# Nanobody swaps against an Hpt domain-containing protein

The target was an Hpt domain-containing protein from a Gammaproteobacteria bacterium.

Target sequence, possibly a single domain: MTEFSGGDDPILRELLPGYLARREEELKMLDEALKNKDFSTLRTIGHNLFGSGGAYGLIRVSELGRQLEVAAQQADSEEIQSTIQQMREFLSNLSI

Starting nanobody, numbered sequentially rather than by an antibody scheme: EVQLVESGGGLVQAGGSLRLSCVASGIIIEDHALAWYRQPPGNERDWVATIKGDRISYADSVKGRFTVSRDNAKNTLYLQMNSLEPEDTATYYCWDYDDEIWGQGTLVTVSS

Here is the predicted structure of the unmutated complex.
Amino acid sequence: MTEFSGGDDPILRELLPGYLARREEELKMLDEALKNKDFSTLRTIGHNLFGSGGAYGLIRVSELGRQLEVAAQQADSEEIQSTIQQMREFLSNLSI
Amino acid sequence: EVQLVESGGGLVQAGGSLRLSCVASGIIIEDHALAWYRQPPGNERDWVATIKGDRISYADSVKGRFTVSRDNAKNTLYLQMNSLEPEDTATYYCWDYDDEIWGQGTLVTVSS
């Protein structure tokens, strides 16, 4: 399991399960947005992931958010799909 | 629509004090987990403090100098910053963990 640092803020450690649950639900939104070629929604979610991941000490979420944002700006459906899959795998391995 | 609007930033000399405000609309801030973050020029956003209910936590770099408070009647979150240092120079952001939304930020510049 990848080391994540939520240890700076005990309140953050309490909030983390809710954040991760919302990310699981969000994967469905990402899949639907890609199916509909809704690159504006994909870019917005990517931007928000980039901004929020660091707030939870989850650098990988921020990295994937930035990757998603850039891919959505380029309408690169293959890269978007790859990014969604990487997020799915990350969340799956982090569930404890 | 949920909105967070920061204000109170400005130029202050080292050793000085400043109080930031984050006015919220579309939520009742008492019910939410909220935080202050800051982004120094050319750097990533750093956590400053979190408040949820009666509990408040602070980053080590600001403990003893910064204080978070809430005014529920005004739906406003405050950050009182004392003993300011040039390293505190940053754009300060209000963050809502429940809605996952940032304010637009307020710039604080601390001169030596």

All structures and outcomes here were computed predictions, and none was checked by experiment.

## The CDR contacts around target Ile11 and Leu15

Step 1. With p.Thr50Ser/p.Tyr97Arg in place, predicted binding was much weaker than for the starting design, which remained the incumbent. Binder Thr50 had hydrogen-bonded to target Asp9 and rested against Ile11. Binder Tyr97, in CDR3, had covered target Leu15, Ala55 and Tyr56 and hydrogen-bonded to the Ala55 backbone. The variant could not be placed reliably. A charged arginine may have suited that largely nonpolar patch poorly, but the swaps were not tested separately.

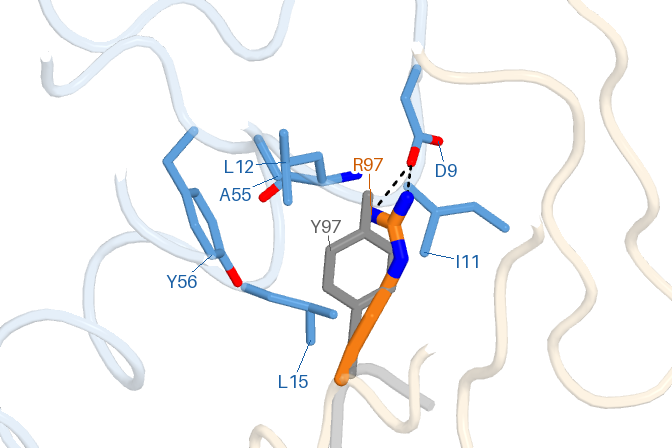
The p.Tyr97Arg swap, with the old side chain in gray, the new one in orange and target residues, including Leu15, Ala55 and Tyr56, in blue. Here and below, any dashes link polar atoms that lie close in one sampled model; only those that persist from model to model count as bonds in the text.

Step 2. Following p.Ala33Met, predicted binding was greatly reduced, and the swap was dropped. The small Ala33 of CDR1 had sat against target Leu15, whereas methionine left no trustworthy model of the complex. The longer side chain may have lacked room among the neighbours it had in this design.

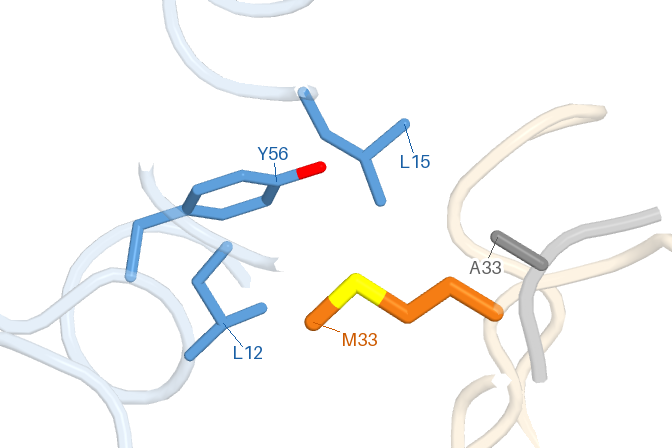
The p.Ala33Met swap beside target Leu12, Leu15 and Tyr56.

Step 3. Carrying p.Thr50Gly/p.Arg55Asn, the nanobody was predicted to be a weaker binder than the incumbent, which stayed. In CDR2, the Thr50 hydrogen bond to target Asp9 and the Arg55 salt bridge to target Glu14 disappeared, and both new residues only grazed target Ile11. Binder Trp47 and Tyr97 picked up hydrogen bonds to target Asp9, but Tyr97 lost its bond to the target Ala55 backbone. The gains apparently fell short of the losses.

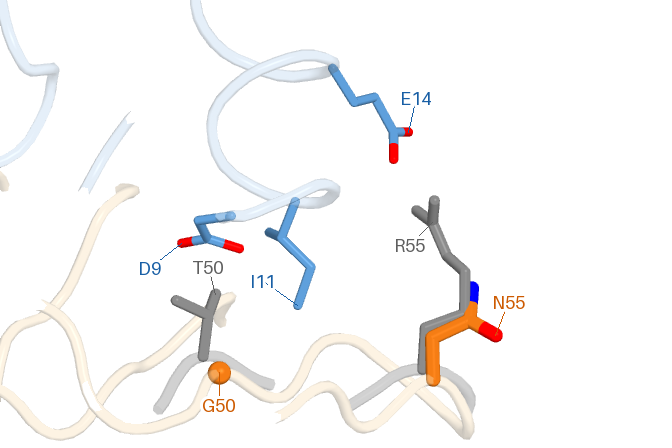
The p.Thr50Gly/p.Arg55Asn swaps with target Asp9, Ile11 and Glu14.

Step 4. With p.Arg55Phe in place, modelled binding was weaker than for the incumbent, so Arg55 was retained. Phenylalanine could not replace the salt bridge to target Glu14, and despite being hydrophobic it hardly reached target Ile11. This suggested that arginine's charge and flexible reach were useful here.

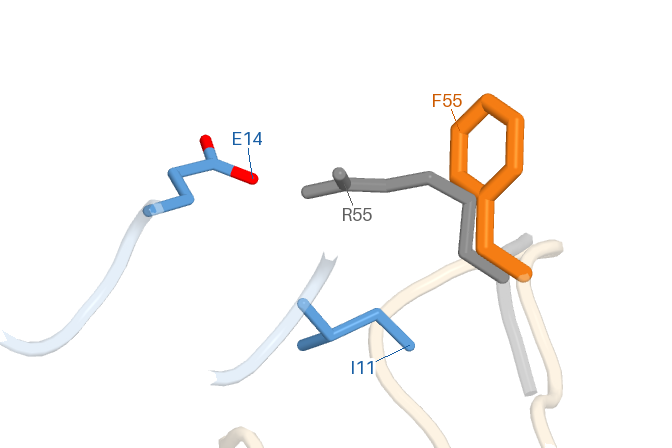
The p.Arg55Phe swap beside target Ile11 and Glu14.

Step 5. Following p.Ala33Ile/p.Tyr97Val, computed binding was reduced, and neither swap was kept. Binder Ile33 preserved the contact with target Leu15. Binder Val97 touched target Leu12 but gave up tyrosine's contacts with Leu15, Ala55 and Tyr56. The framework gained contacts near the target's N terminus, while binder Tyr37 lost its hydrogen bond to the target Ala55 backbone and binder Glu100 left target Tyr19. Either swap could have contributed.

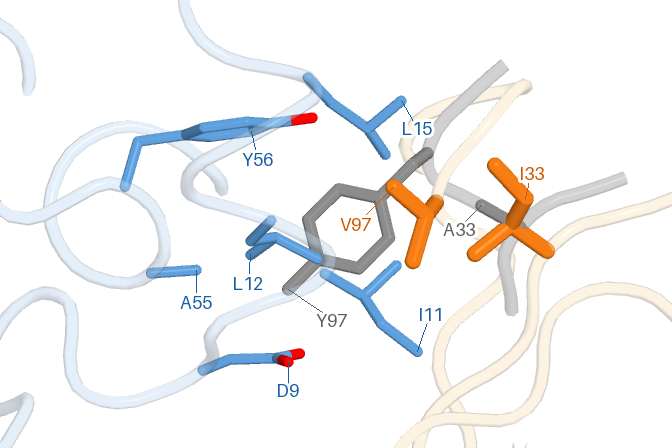
The p.Ala33Ile/p.Tyr97Val swaps among target residues including Leu12, Leu15, Ala55 and Tyr56.

## CDR2 and the target's charged residues

Step 6. Carrying p.Lys52Arg/p.Ser57Thr, the nanobody was predicted to be a stronger binder and became the incumbent. Like the lysine before it, binder Arg52 lay against target Ile11 and Leu15 and formed a salt bridge with Glu14. Binder Thr57 kept serine's hydrogen bond to target Asp9 and added packing against Pro10 and Ile11. Threonine's extra methyl group offered a plausible explanation, although the gain belonged to the pair.

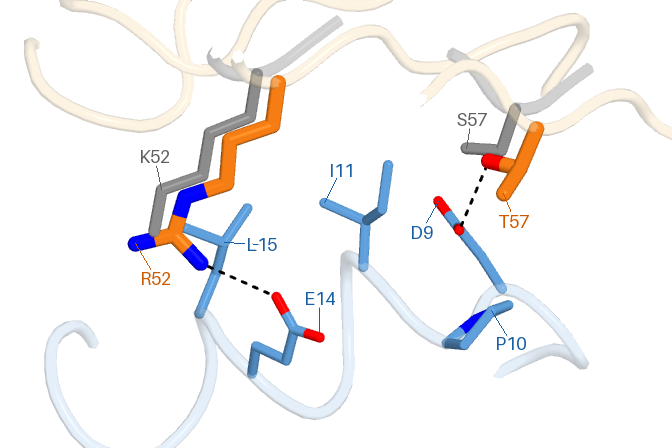
The p.Lys52Arg/p.Ser57Thr swaps with target Asp9, Pro10, Ile11, Glu14 and Leu15.

Step 7. With p.Arg52Phe/p.Glu100Val in place, predicted binding was much weaker than for the incumbent, and the pair was discarded. Binder Phe52 still met target Ile11 and Leu15 but had no charge to offer Glu14. In CDR3, Glu100 had leaned on target Tyr19 and formed salt bridges with Arg22 and Arg23, whereas valine only brushed target Arg23, Asn48 and Ser52. Losing charge pairing in both loops was a likely cause.

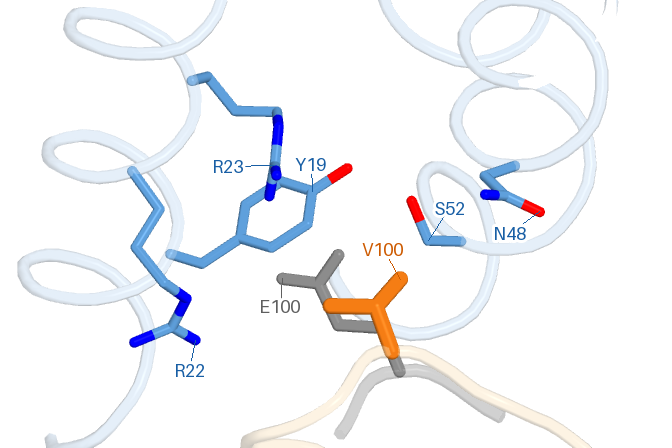
The p.Glu100Val swap with target Tyr19, Arg22, Arg23, Asn48 and Ser52.

Step 8. Following p.Arg55Tyr, modelled binding was sharply reduced, and the incumbent stood. As with phenylalanine, the salt bridge to target Glu14 vanished and little contact with Ile11 remained. Binder Trp47 gained a hydrogen bond to target Asp9, but binder Tyr97 lost its hydrogen bonds with target Ala55 and Tyr56. An aromatic ring again seemed a poor substitute for this arginine.

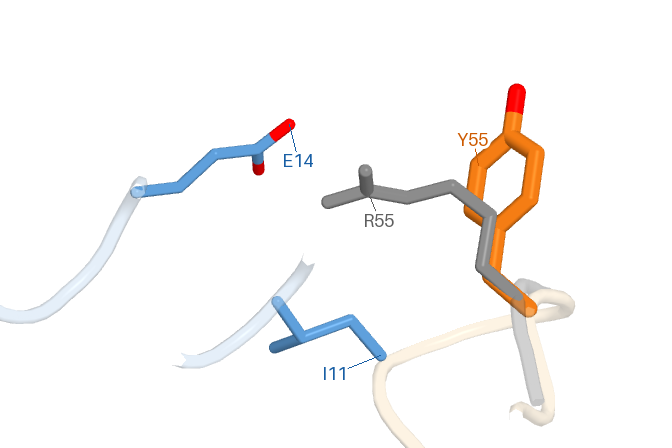
The p.Arg55Tyr swap beside target Ile11 and Glu14.

Step 9. Carrying p.Arg52Ile/p.Tyr97Phe, the nanobody was expected to be a weaker binder than the incumbent and was set aside. It settled differently on the target. Binder residue 52 moved from target Ile11, Glu14 and Leu15 to Leu12, Ala55 and Tyr56, a surface that binder Tyr97 had occupied. Binder Phe97 ended up against target Ser52, and binder Ala33 lost target Leu15.

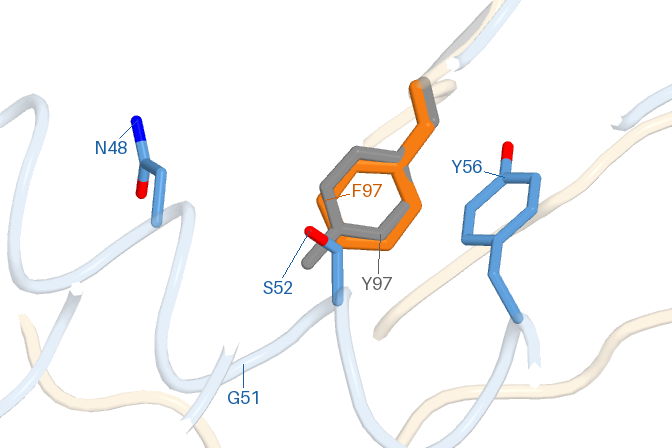
The p.Tyr97Phe swap, with the old binder laid onto the new pose, near target Asn48, Gly51, Ser52 and Tyr56.

Step 10. With p.Thr57Tyr/p.Glu100Ala in place, computed binding was far weaker than for the incumbent, which was kept. No dependable arrangement of the complex emerged. Alanine removed the charge that had paired with target Arg22 and Arg23, and tyrosine put a large ring where threonine had fitted against target Asp9, Pro10 and Ile11. Either change might have been enough.

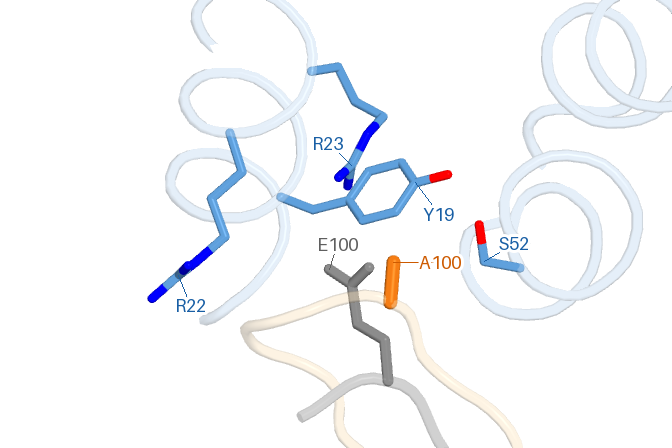
The p.Glu100Ala swap with target Tyr19, Arg22, Arg23 and Ser52.

## Binder positions 33 and 97 at the nonpolar patch

Step 11. Following p.Tyr97Phe alone, predicted binding was enhanced, and Phe97 joined Arg52 and Thr57 in the incumbent. The ring stayed against target Leu15 and Tyr56 but lost tyrosine's hydrogen bonds and its packing with target Leu12 and Ala55. The contacts therefore did not explain the gain, though a ring without a hydroxyl may have been easier to bury. The comparison also pointed to p.Arg52Ile as the damaging swap in step 9.

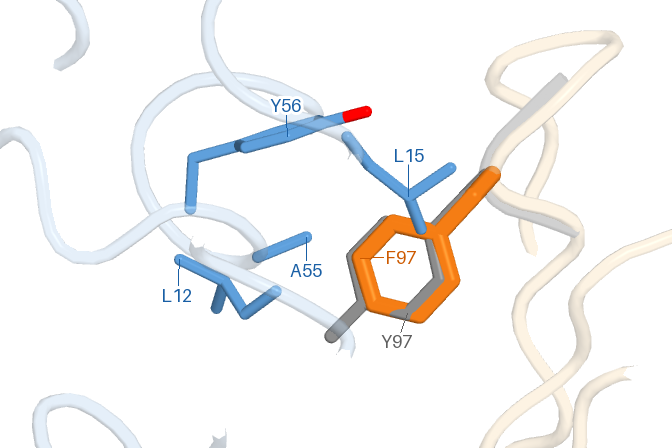
The p.Tyr97Phe swap with target Leu12, Leu15, Ala55 and Tyr56.

Step 12. Carrying p.Ala33Met/p.Arg55Phe, the nanobody was predicted to be a much weaker binder than the incumbent and went no further. Binder Ala33 had touched target Leu15, and binder Arg55 had paired with target Glu14. The variant's position was too uncertain to assign new contacts. Each swap had already fared poorly alone, so crowding and the lost charge may both have mattered.

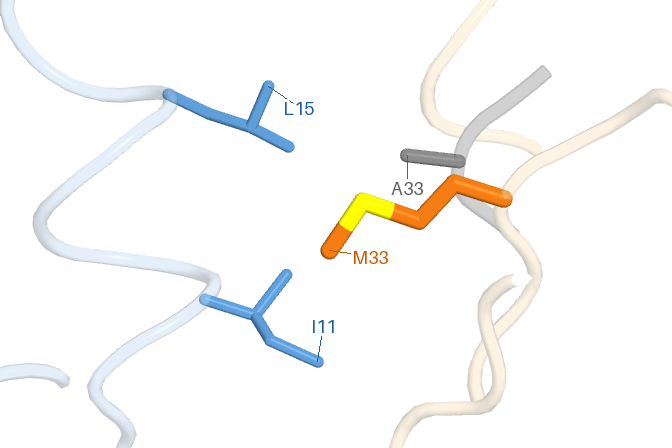
The p.Ala33Met swap beside target Ile11 and Leu15.

Step 13. With p.Ala33Met/p.Phe97Ile in place, modelled binding was stronger than for the incumbent, and both swaps were carried forward. The nanobody shifted so that Met33 lay against target Ile11, while binder Ile97 only skimmed target Leu15 and no longer met Tyr56. In the framework, Arg45 gained contact with target Gly51, and Trp47 with target Asp8 and Pro10. Binder Thr50 and Arg52 left target Ile11, and binder Tyr37 lost its hydrogen bond to the target Ala55 backbone.

Methionine at binder position 33 had fared badly alongside either Tyr97 or Phe97. Removing the ring may have allowed a pose that accommodated it, although Ile97 was never tested alone.

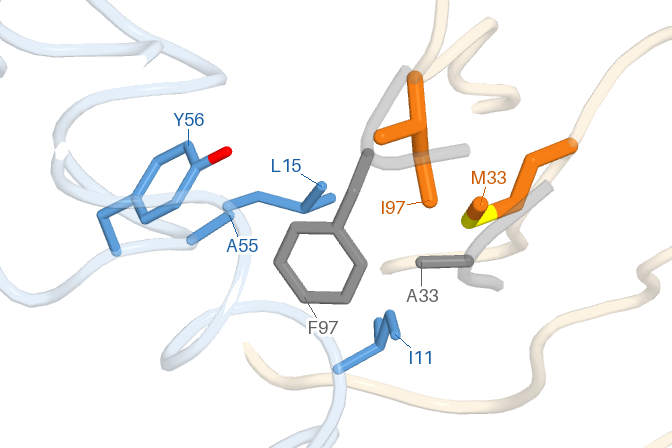
The p.Ala33Met/p.Phe97Ile swaps with target Ile11, Leu15, Ala55 and Tyr56.

Step 14. Following p.Met33Leu/p.Ala59Tyr, predicted binding was reduced, leaving the incumbent unchanged. Binder Leu33 still touched target Ile11. Binder Tyr59 rested against target Asp8, where alanine had only just reached target Gly7. These contacts gave no clear reason for the decline.

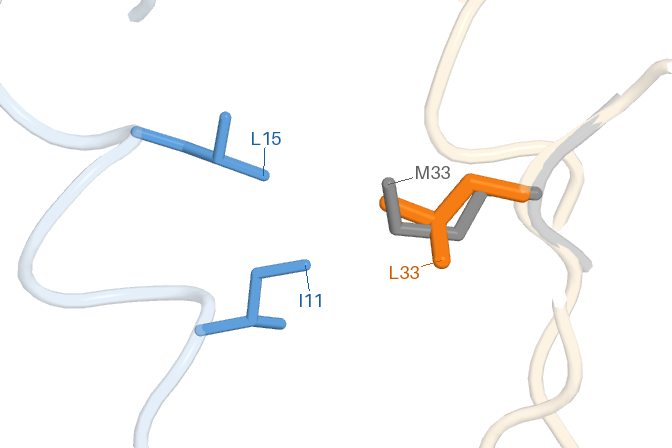
The p.Met33Leu swap beside target Ile11 and Leu15.

## CDR3 and CDR2 against the target helices

Step 15. Carrying p.Arg52Tyr/p.Glu100Trp, the nanobody was expected to be a far weaker binder than the incumbent and was dropped. It found no well-defined place on the target. Binder Arg52 had no consistent target contact in the incumbent, whereas Glu100 still formed salt bridges with target Arg22 and Arg23. That made the loss of glutamate the likelier cause, without isolating it.

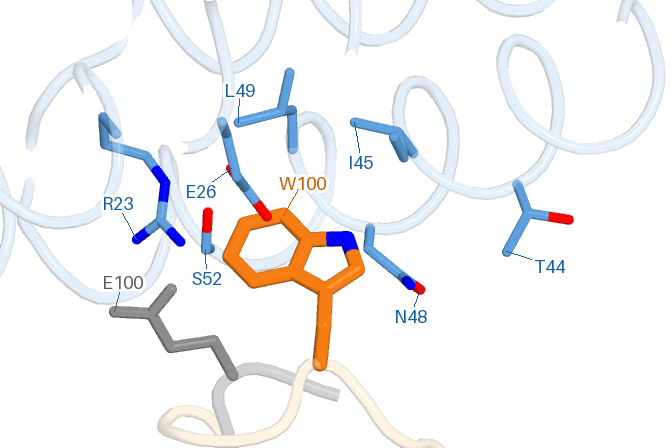
The p.Glu100Trp swap among target residues including Arg23, Glu26, Asn48 and Ser52.

Step 16. With p.Trp95Leu in place, computed binding was much weaker than for the incumbent, so Trp95 stayed. Its broad indole ring had spanned target Leu12, Ser52, Ala55 and Tyr56. With leucine, the complex could not be modelled with confidence. This single swap suggested that the position needed tryptophan's size or flat shape as well as its hydrophobicity.

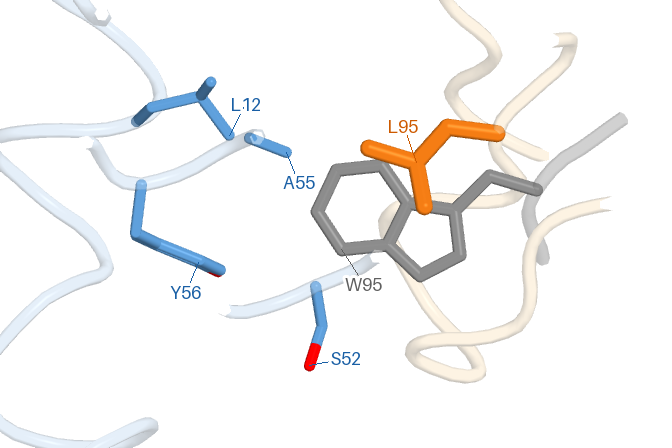
The p.Trp95Leu swap with target Leu12, Ser52, Ala55 and Tyr56.

Step 17. Following p.Thr57Asn/p.Ile97Tyr, predicted binding was greatly reduced, and the pair was not kept. Binder residue 57 made no lasting target contact before or after. Binder Tyr97 hydrogen-bonded to target Asp9 and lay against Asp9, Ile11, Leu12 and Leu15. The nanobody moved, restoring the salt bridge from its Arg52 to target Glu14, but binder Tyr37, Arg45 and Trp95 lost their packing with target Ala55, Gly51 and Leu12, respectively. The result fitted the idea that Met33 and an aromatic residue 97 were poor partners, though Asn57 could also have contributed.

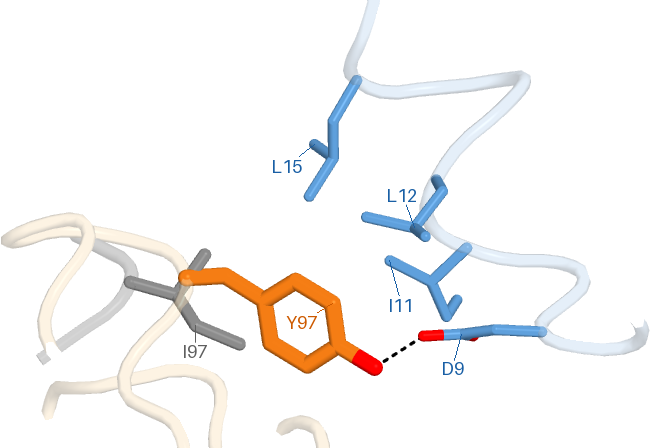
The p.Ile97Tyr swap with target Asp9, Ile11, Leu12 and Leu15.

Step 18. Carrying p.Thr50Arg/p.Glu100Phe, the nanobody was predicted to be a much weaker binder, and the incumbent held. No reliable pose was obtained. Phenylalanine could not maintain the salt bridges to target Arg22 and Arg23. Arginine might in principle have paired with target Asp9, but it may have been too long for the space where binder Thr50 had made its hydrogen bond.

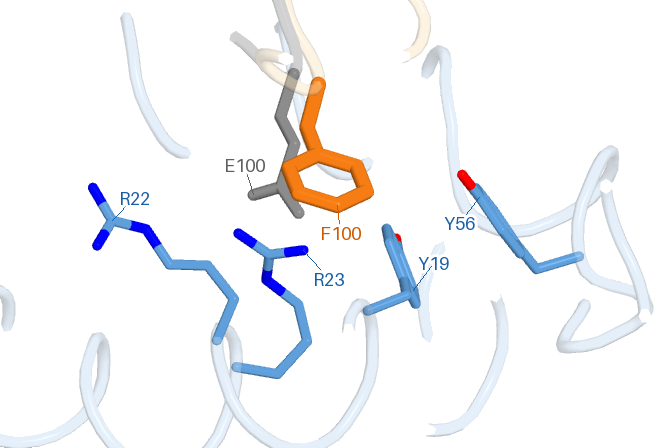
The p.Glu100Phe swap with target Tyr19, Arg22, Arg23 and Tyr56.

## The whole interface

The best design came from step 13 and carried p.Ala33Met/p.Lys52Arg/p.Ser57Thr/p.Tyr97Ile relative to the start. It was predicted to bind far better than the starting nanobody, and its interface was modelled with confidence.

Final sequence: EVQLVESGGGLVQAGGSLRLSCVASGIIIEDHMLAWYRQPPGNERDWVATIRGDRITYADSVKGRFTVSRDNAKNTLYLQMNSLEPEDTATYYCWDIDDEIWGQGTLVTVSS

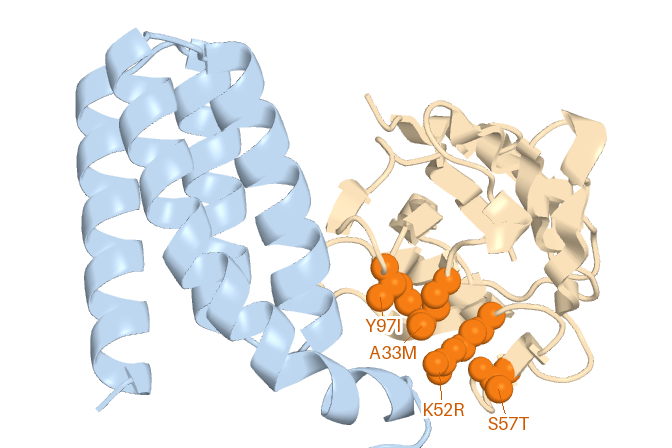
The whole final complex, with the target in pale blue, the binder in pale orange and the side chains that differ from the start as orange spheres.

The predictions favored a broad aromatic side chain at binder position 95, where tryptophan covered target Leu12, Ser52, Ala55 and Tyr56. They also favored an acidic residue at binder position 100, facing target Arg22 and Arg23. Every variant lacking Glu100 fared much worse, although each carried a second swap. Target Asp9 took hydrogen bonds from binder Trp47 and the small, polar Thr50, whose replacements likewise came only in pairs and all lost ground.

The framework supplied much of the remaining interface, though no swap tested it. Binder Trp47 lay along target Gly7 to Pro10, and binder Trp102 covered target Asn48, Gly51, Ser52 and Ala55. Binder Tyr37, Glu44, Arg45 and Gly103 met target Ala55, Ile59, Gly51 and His47, respectively.

Near target Ile11 and Leu15, the predictions favored nonpolar binder residues matched in size: Ala33 with Phe97 or, better, Met33 with Ile97. In the earlier pose they also favored positive charges at binder positions 52 and 55 for target Glu14, though neither made a steady contact in the final complex. The changes they disfavored were combining Met33 with an aromatic residue 97, shrinking Trp95 to leucine, and trading salt bridges for hydrophobic side chains.